# Side-chain preferences of an antibody against a bacterial XRE family regulator

This site on a bacterial XRE family transcriptional regulator posed a mixed chemical problem: an antibody Fv had to cover aromatic and aliphatic side chains while accommodating the charged and polar groups beside them. Nothing was measured in the laboratory, and all structures and effects on binding were computed predictions.

Target sequence: MAVTYNRDQIRAALAITDPAVSSFLDLQTGNVVSITEGDQSPANQELSVLIMKSYGDRFRYIPGGNPAADDAAVSAWLENEGLT

Starting Fv: VH: EVQLVQSGAEVKKPGASVKVSCKASGYNINSYYMHWVRQAPGQGLEWIGGIDPEDGETFYRRKFQGRVTMTADTSTSTVYMELSSLRSEDTAVYYCARPLRLPTMEFGYWGQGTLVTVSS VL: DVQVTQSPSSLSASVGDRVTITCRSSQSIRRGGGISFYSWYLHKPGKAPQLLIYEISNRASGVPDRFSGSGSGTDFTLTISSLQPEDFATYYCQQSTYRTATFGQGTKVEIK

Computed backbone of the complex, before any changes:
């Protein structure tokens, strides 16, 4: 069964300009998760470890830096990742 | 502030081994791979390999497989690289490096470098 | 194995010149449908390398806006729009995946 990806979350992640924030599409849930450099909370640290160990198979990096990201940008990113 | 501080310069004879340390601060060492890169005199940058400090999993460039061992001590936030069977062409400055962010190996943070000289 | 070829190997330029360095990989690397991680570093003798550009075109923190990156597929370019005296250095491109990194051979930029 295919997981439905949350396009609004992907669009929001593409628009993040804070360089400390890294966003990932979780292919198991279809939702975006984010980690923040320097955030020492247990949740952030545990998520960071999970992403590092499961990268490639479960998580796909979403580059930020496009504050004007729209639905077309989401479609382009999904196509480039082979998730269409 | 992320900082990577390496051990001091080493002089070794051919056939010996060298172990270089890299102490990390300013982040949770378990959240990022630590990598090693070297530069021999007159040469470019050369990636050696990396280690997952959380479980000790390593991955080495094929050229170094069998001669390099990376280890981590998470209680001291320190990663080590040991290179054995040294030859004169192993003379280089060795750097530890951490990615700027997951998931790539785009190294945003570097140690100061450790000169290893291999001479007869 | 990905090979990364950088050109030119060296160049001489004057302060204020526009400098272009190119990088070509032997193949695009895709994981999950097309992730390409291309970056540029500045390296001066006696100092650690400094990341200038990550993910093709993003400037790292503190990098002046005269540095820009562009490219697609296997061809990537670093441009210095107006060379400054502190830009005298060797520049490296890098292509990376999750578990491998390959640097270009380097471009030494000398100020006339």
């Amino acid at each position: 069964m295919a997981v439905t990806y949350n396009r609004d979350q992907i669009r929001a992640a593409l628009a993040i300009t804070d360089p400390a924030v890294s966003s990932f599409l979780d292919l198991q849930t279809g939702n975006v998760v984010s980690i923040t450099e320097g955030d020492q909370s247990p949740a952030n640290q545990e998520l960071s470890v999970l992403i590092m160990k499961s990268y490639g198979d479960r998580f796909r990096y979403i580059p930020g830096g496009n504050p004007a990201a729209d639905d077309a940008a989401v479609s382009a990113w999904l196509e480039n990742e082979g998730l269409t | 502030e992320v900082q990577l501080v390496q051990s001091g310069a080493e002089v070794k004879k051919p056939g010996a081994s060298v172990k270089v340390s890299c102490k990390a601060s300013g982040y949770n060492i378990n959240s990022y791979y630590m990598h090693w890169v070297r530069q021999a005199p007159g040469q470019g940058l050369e990636w050696i390999g990396g280690i997952d400090p959380e479980d000790g999993e390593t991955f080495y460039r094929r050229k170094f497989q069998g001669r390099v061992t990376m280890t981590a001590d998470t209680s001291t936030s320190t990663v080590y690289m040991e290179l054995s069977s040294l030859r004169s062409e192993d003379t280089a400055v060795y750097y530890c490096a951490r990615p700027l962010r997951l998931p790539t190996m785009e190294f945003g943070y570097w140690g100061q470098g450790t000169l290893v000289t291999v001479s007869s | 194995d990905v090979q990364v070829t950088q050109s030119p190997s060296s160049l001489s330029a004057s302060v204020g010149d526009r400098v272009t360095i190119t990088c070509r990989s032997s193949q695009s690397i895709r994981r999950g449908g097309g992730i390409s991680f291309y970056s540029w570093y500045l390296h001066k003798p006696g100092k650690a390398p400094q990341l200038l550009i990550y993910e093709i075109s993003n400037r790292a923190s503190g990098v002046p806006d005269r540095f820009s990156g562009s490219g697609s597929g296997t061809d990537f370019t670093l441009t210095i729009s107006s060379l400054q005296p502190e830009d005298f250095a060797t520049y490296y491109c890098q292509q990376s995946t999750y578990r491998t990194a390959t640097f270009g051979q380097g471009t030494k930029v000398e100020i006339k």

Numbering is sequential along each chain, and heavy and light denote the antibody's chains. Initially, CDR-H3 lay against target F24, I35, Y55 and Y61, and the light chain shared the two tyrosines. Acidic CDR-H2 residues paired with target K53, while CDR-H1 reached target E37, Q45 and M52. Each step altered the incumbent, the best design up to that point, and was compared with it.

## The light-chain edge and the CDR-H3 tip

Step 1 made the change light N58K in CDR-L2, where the asparagine had no stable target contact. Following this change, predicted binding was enhanced, and the lysine was kept. It only grazed target Y61, P63 and G64, so direct contacts explained little. Attraction to the target's net negative charge may have contributed.

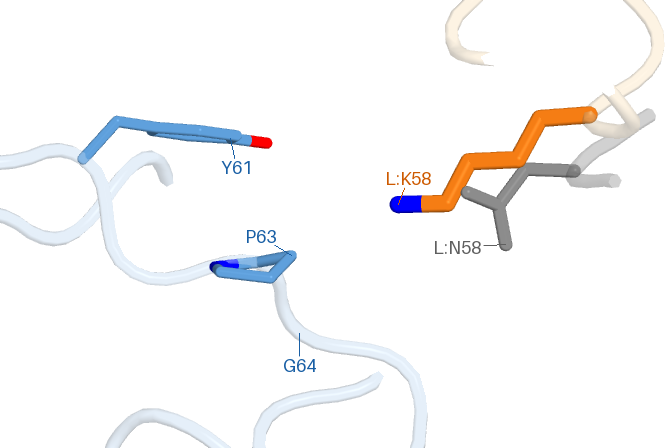
Light N58K near target Y61, P63 and G64, with the old side chain in gray, the new one in orange and target residues in blue. Throughout, dashed lines are the polar contacts of just the one model drawn; the text follows the consensus of the predictions, so the two can differ.

Step 2 introduced heavy L102D in CDR-H3, where leucine rested against target I35, S48 and M52. Set against the incumbent, the variant was predicted to be a far weaker binder and was discarded. No reliable bound arrangement emerged. The likely cause was the cost of burying a carboxylate on a largely nonpolar surface.

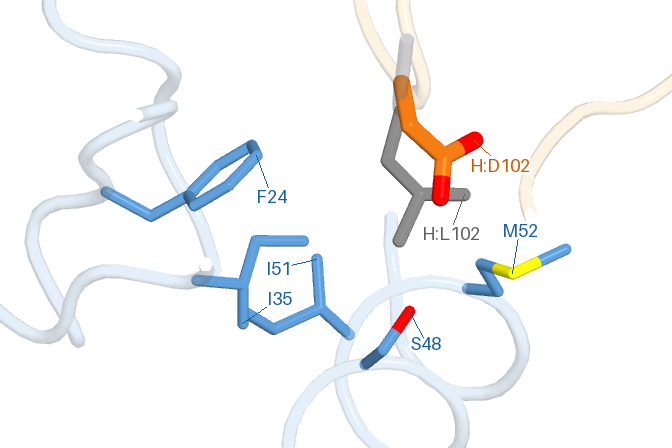
Heavy L102D with target F24, I35, S48, I51 and M52.

Step 3, heavy R101K, replaced the adjacent arginine, which hydrogen-bonded to target Y61 and the backbone of target P19. The complex was expected to form more readily, and the change was carried forward. Lysine hydrogen-bonded to target S22 and Y61 and lay against the tyrosine, while heavy L102 gained contact with target I51. A compact amine probably fitted here better than the broad guanidinium.

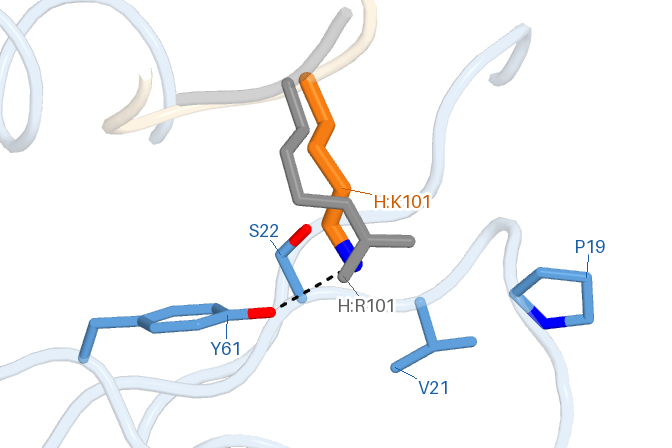
Heavy R101K with target P19, V21, S22 and Y61.

## Charged contacts and neighboring tyrosines

Step 4, heavy D55S, replaced a CDR-H2 aspartate that formed a salt bridge with target K53. Modelled binding moved neither up nor down appreciably, and the incumbent stood. Serine scarcely reached that lysine, and heavy E54 lost its packing against it. The charges of heavy D52 and E54 presumably sufficed.

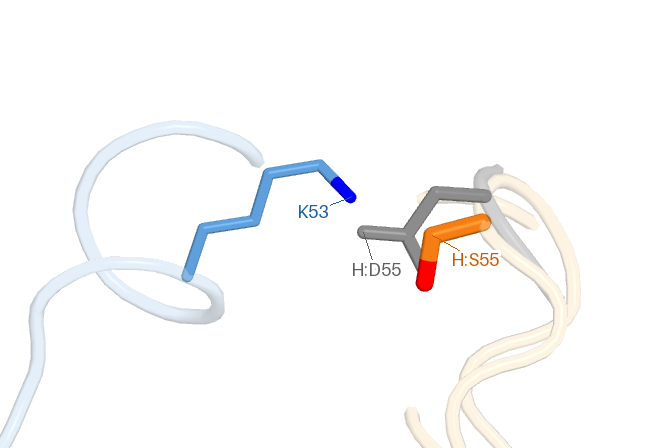
Heavy D55S beside target K53.

Step 5 combined light Y38L in CDR-L1 with light Y98R in CDR-L3. The former tyrosine had no persistent target contact, and the latter leaned on target Y55. The prediction was no real difference, and neither change was kept. Leucine remained unengaged, arginine preserved the contact with target Y55, and heavy K101 lost its packing against target Y61. Arginine's long side chain may have substituted for the ring.

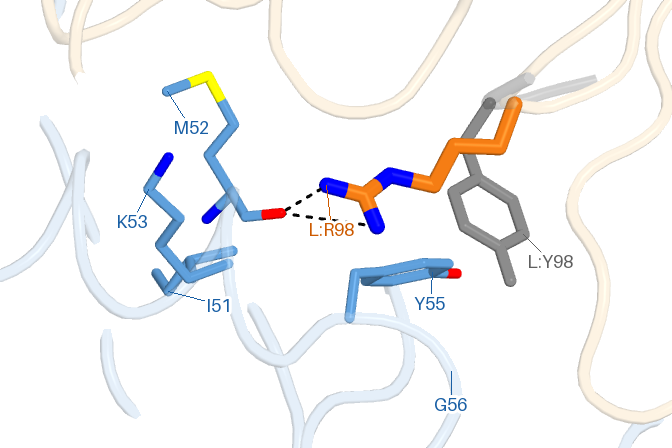
Light Y98R near target M52, Y55 and G56.

Step 6, heavy K101N, shortened the residue that hydrogen-bonded to target S22 and Y61. Following the change, predicted binding was greatly reduced, so lysine stayed. Asparagine made only marginal contact with target P19, S22 and Y61. New contacts elsewhere did not compensate: heavy E54 with target V49, light R31 with target N80, and light K58 with the target G64 backbone. The position appeared to need the reach or positive charge that lysine and arginine share.

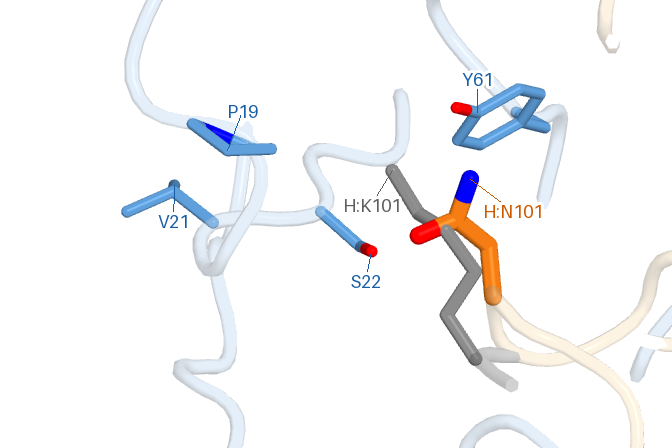
Heavy K101N with target P19, V21, S22 and Y61.

Step 7 made heavy Y33M in CDR-H1, where tyrosine lay against target M52. The variant was computed to be a roughly equivalent binder and was not adopted. Methionine maintained the contact, and heavy D52 also settled against target M52. Either side chain apparently supplied enough nonpolar surface.

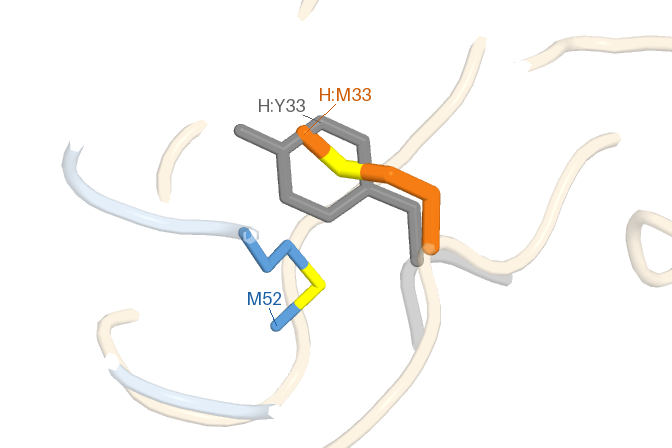
Heavy Y33M beside target M52.

## The loops flanking CDR-H3

Step 8 paired light I35P with light Y98P. The CDR-L1 isoleucine only brushed target Y61 and E81, whereas the tyrosine rested on target Y55. The complex was predicted to form about as readily as before, and the incumbent was retained. Both prolines contacted target Y55, but heavy L102 lost contact with target I51. Gain and loss may have cancelled.

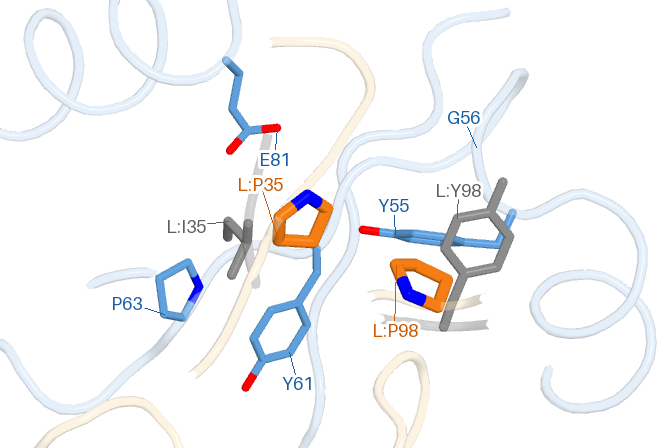
Light I35P and light Y98P with target Y55, Y61 and E81.

Step 9, heavy Y27Q, altered a CDR-H1 residue with no consistent target partner. In the model, binding stayed about level, and the change was set aside. Glutamine formed a hydrogen bond to target E37, which may simply have replaced comparable bonds to water.

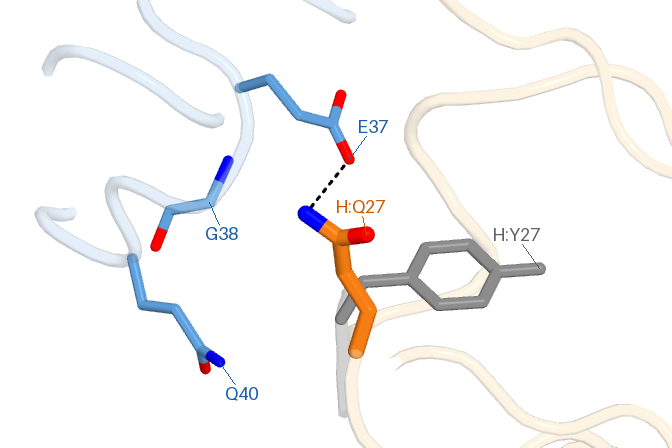
Heavy Y27Q near target E37, G38 and Q40.

Step 10 introduced light E55F in CDR-L2, where glutamate both hydrogen-bonded to target Y61 and packed against it. The computed verdict was far worse binding, and glutamate remained. The variant could not be placed on the target with confidence. Phenylalanine cannot accept the same hydrogen bond, and its ring may also have crowded the tyrosine.

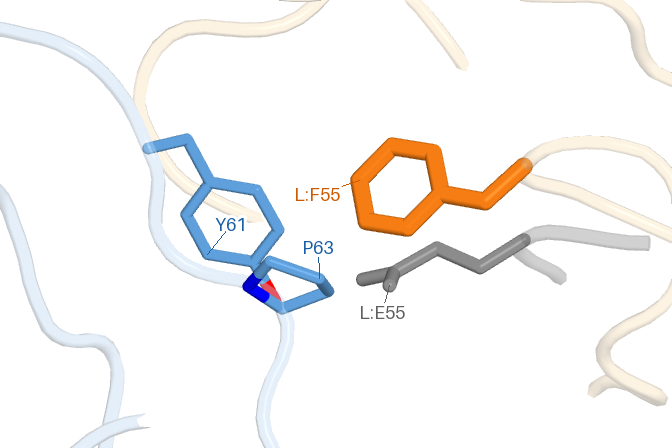
Light E55F with target Y61 and P63.

Step 11, light F37W, enlarged a CDR-L1 ring that sat against target Y61. Predicted binding was essentially unaltered afterward, and phenylalanine was retained. Tryptophan made only glancing contact with target Y55 and Y61, suggesting that close packing from this position contributed little.

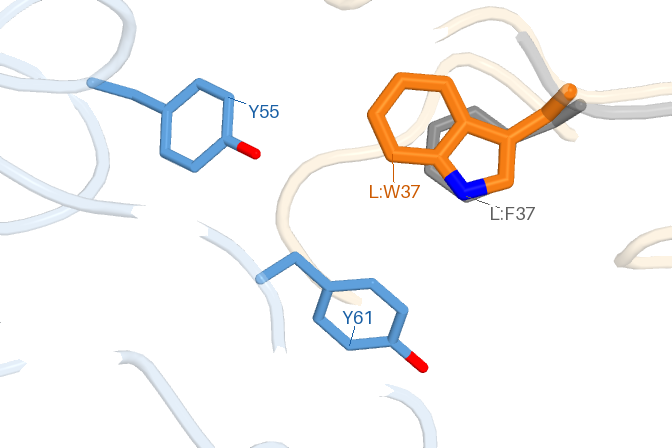
Light F37W with target Y55 and Y61.

## The nonpolar patch and its adjoining helix

Step 12 combined heavy P103V with light I35P. The CDR-H3 proline contacted target F24, Y55 and Y61, while the isoleucine skimmed target Y61 and E81. Against the incumbent, the variant was a stronger predicted binder, and both changes were kept. Valine packed against target F24 and Y55, and the new proline against target Y55 and Y61.

Heavy L102 gained contact with target F24 and used its backbone to hydrogen-bond to target E37, and heavy Y32 bonded to the target G38 backbone. Meanwhile, heavy R98 lost its salt bridge to target E37, and heavy K101 its packing against target Y61. Removing the heavy-chain proline may have let CDR-H3 settle differently, but neither change was tested alone, so neither could be credited.

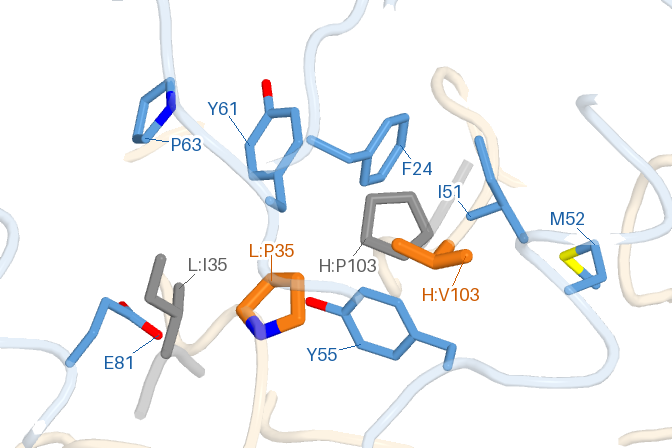
Heavy P103V and light I35P with target F24, M52, Y55 and Y61.

Step 13 made heavy S31V in CDR-H1, where serine lightly touched the target helix at Q45, S48, V49 and M52. With valine, the complex was expected to form more readily, and this variant became the incumbent. Valine packed against target Q45, although heavy E54 lost its packing against target K53. The branched side chain probably covered the helix surface more fully.

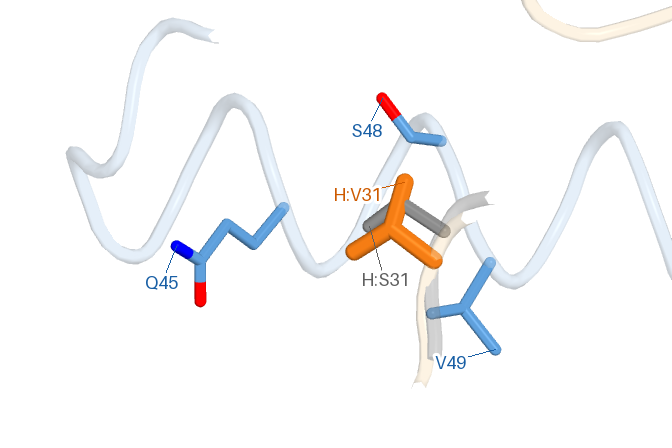
Heavy S31V beside target Q45, S48 and V49.

Step 14, heavy E54D, shortened a CDR-H2 residue salt-bridged to target K53. Modelled binding showed no clear movement either way, so glutamate stayed. Aspartate kept the bridge and added packing against the lysine, suggesting that either length could deliver the charge.

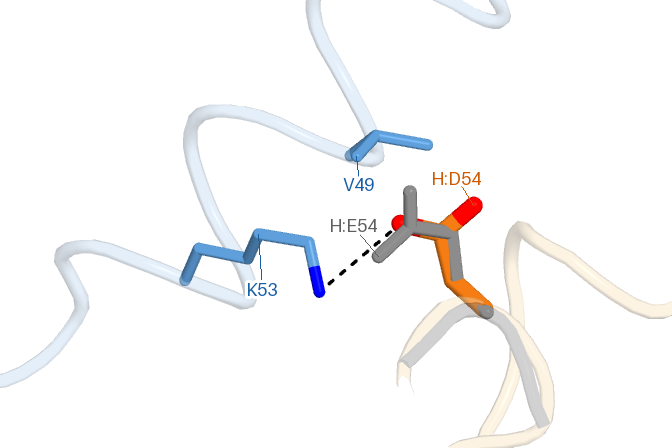
Heavy E54D with target V49 and K53.

Step 15 applied light Y98R alone, replacing the tyrosine that lay on target Y55. The computed call was no appreciable difference, and the change was not kept. Arginine again contacted target Y55, while heavy V103 lost a contact with target M52. This light-chain position appeared tolerant of quite different side chains.

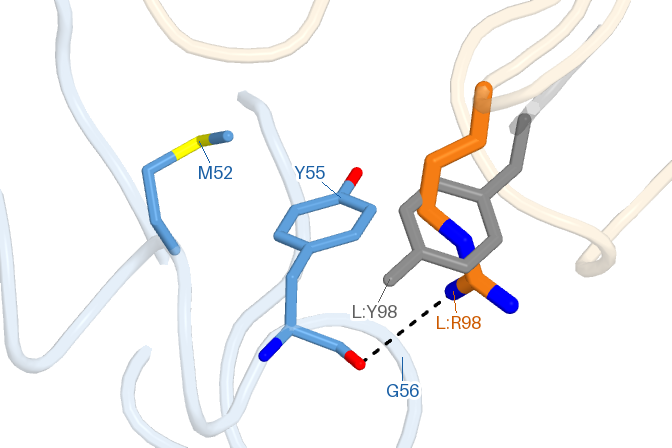
Light Y98R with target M52, Y55 and G56.

Step 16 joined heavy Y27P with heavy L102Y. The tyrosine just reached target Q40. The leucine contacted target F24, I35, S48, I51 and M52, and its backbone hydrogen-bonded to target E37. Following these changes, predicted binding was sharply reduced, and both were discarded.

Proline made no lasting contact, and the new tyrosine packed only against target I35 and E37. Heavy V31 lost its contact with target Q45, heavy Y32 lost its bond to target G38, and heavy E57 replaced heavy E54 in bridging to target K53. The ring was plausibly too large for the leucine's site, although proline could also have distorted CDR-H1.

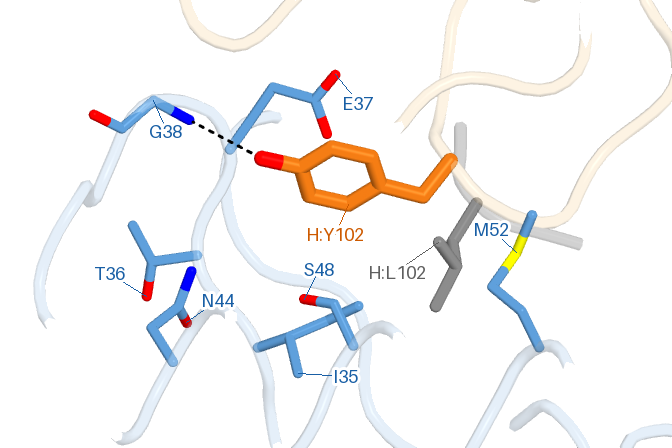
Heavy L102Y with target I35, E37, S48 and M52.

## The interface as a whole

The best design arose in step 13 and carried heavy S31V, R101K and P103V with light I35P and N58K. It was predicted to bind far better than the starting Fv, and its interface was modelled with confidence.

Final Fv: VH: EVQLVQSGAEVKKPGASVKVSCKASGYNINVYYMHWVRQAPGQGLEWIGGIDPEDGETFYRRKFQGRVTMTADTSTSTVYMELSSLRSEDTAVYYCARPLKLVTMEFGYWGQGTLVTVSS VL: DVQVTQSPSSLSASVGDRVTITCRSSQSIRRGGGPSFYSWYLHKPGKAPQLLIYEISKRASGVPDRFSGSGSGTDFTLTISSLQPEDFATYYCQQSTYRTATFGQGTKVEIK

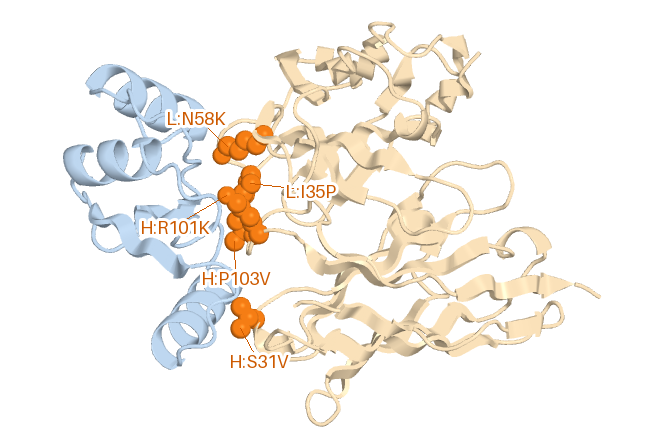
The final complex, with the target in pale blue, the antibody in pale orange and side chains that differ from the start as orange spheres.

The predictions favored a nonpolar center, with leucine at heavy 102 against target F24, I35, I51 and M52. Valine at heavy 103 and proline at light 35 were favored as a pair, covering target Y55 and Y61. Target Y61 was best served by hydrogen bonds from lysine at heavy 101 and glutamate at light 55.

At the margins, the predictions favored valine at heavy 31 against target Q45, and lysine at light 58, which finally bonded to the target G64 backbone. The acidic cluster around target K53 tolerated losing the heavy D55 charge or shortening heavy E54. Heavy 33, light 37 and light 98 accepted alternatives without gain.

The predictions argued against a carboxylate at heavy 102, a short neutral residue at heavy 101, a nonpolar ring at light 55, and tyrosine at heavy 102 combined with proline at heavy 27.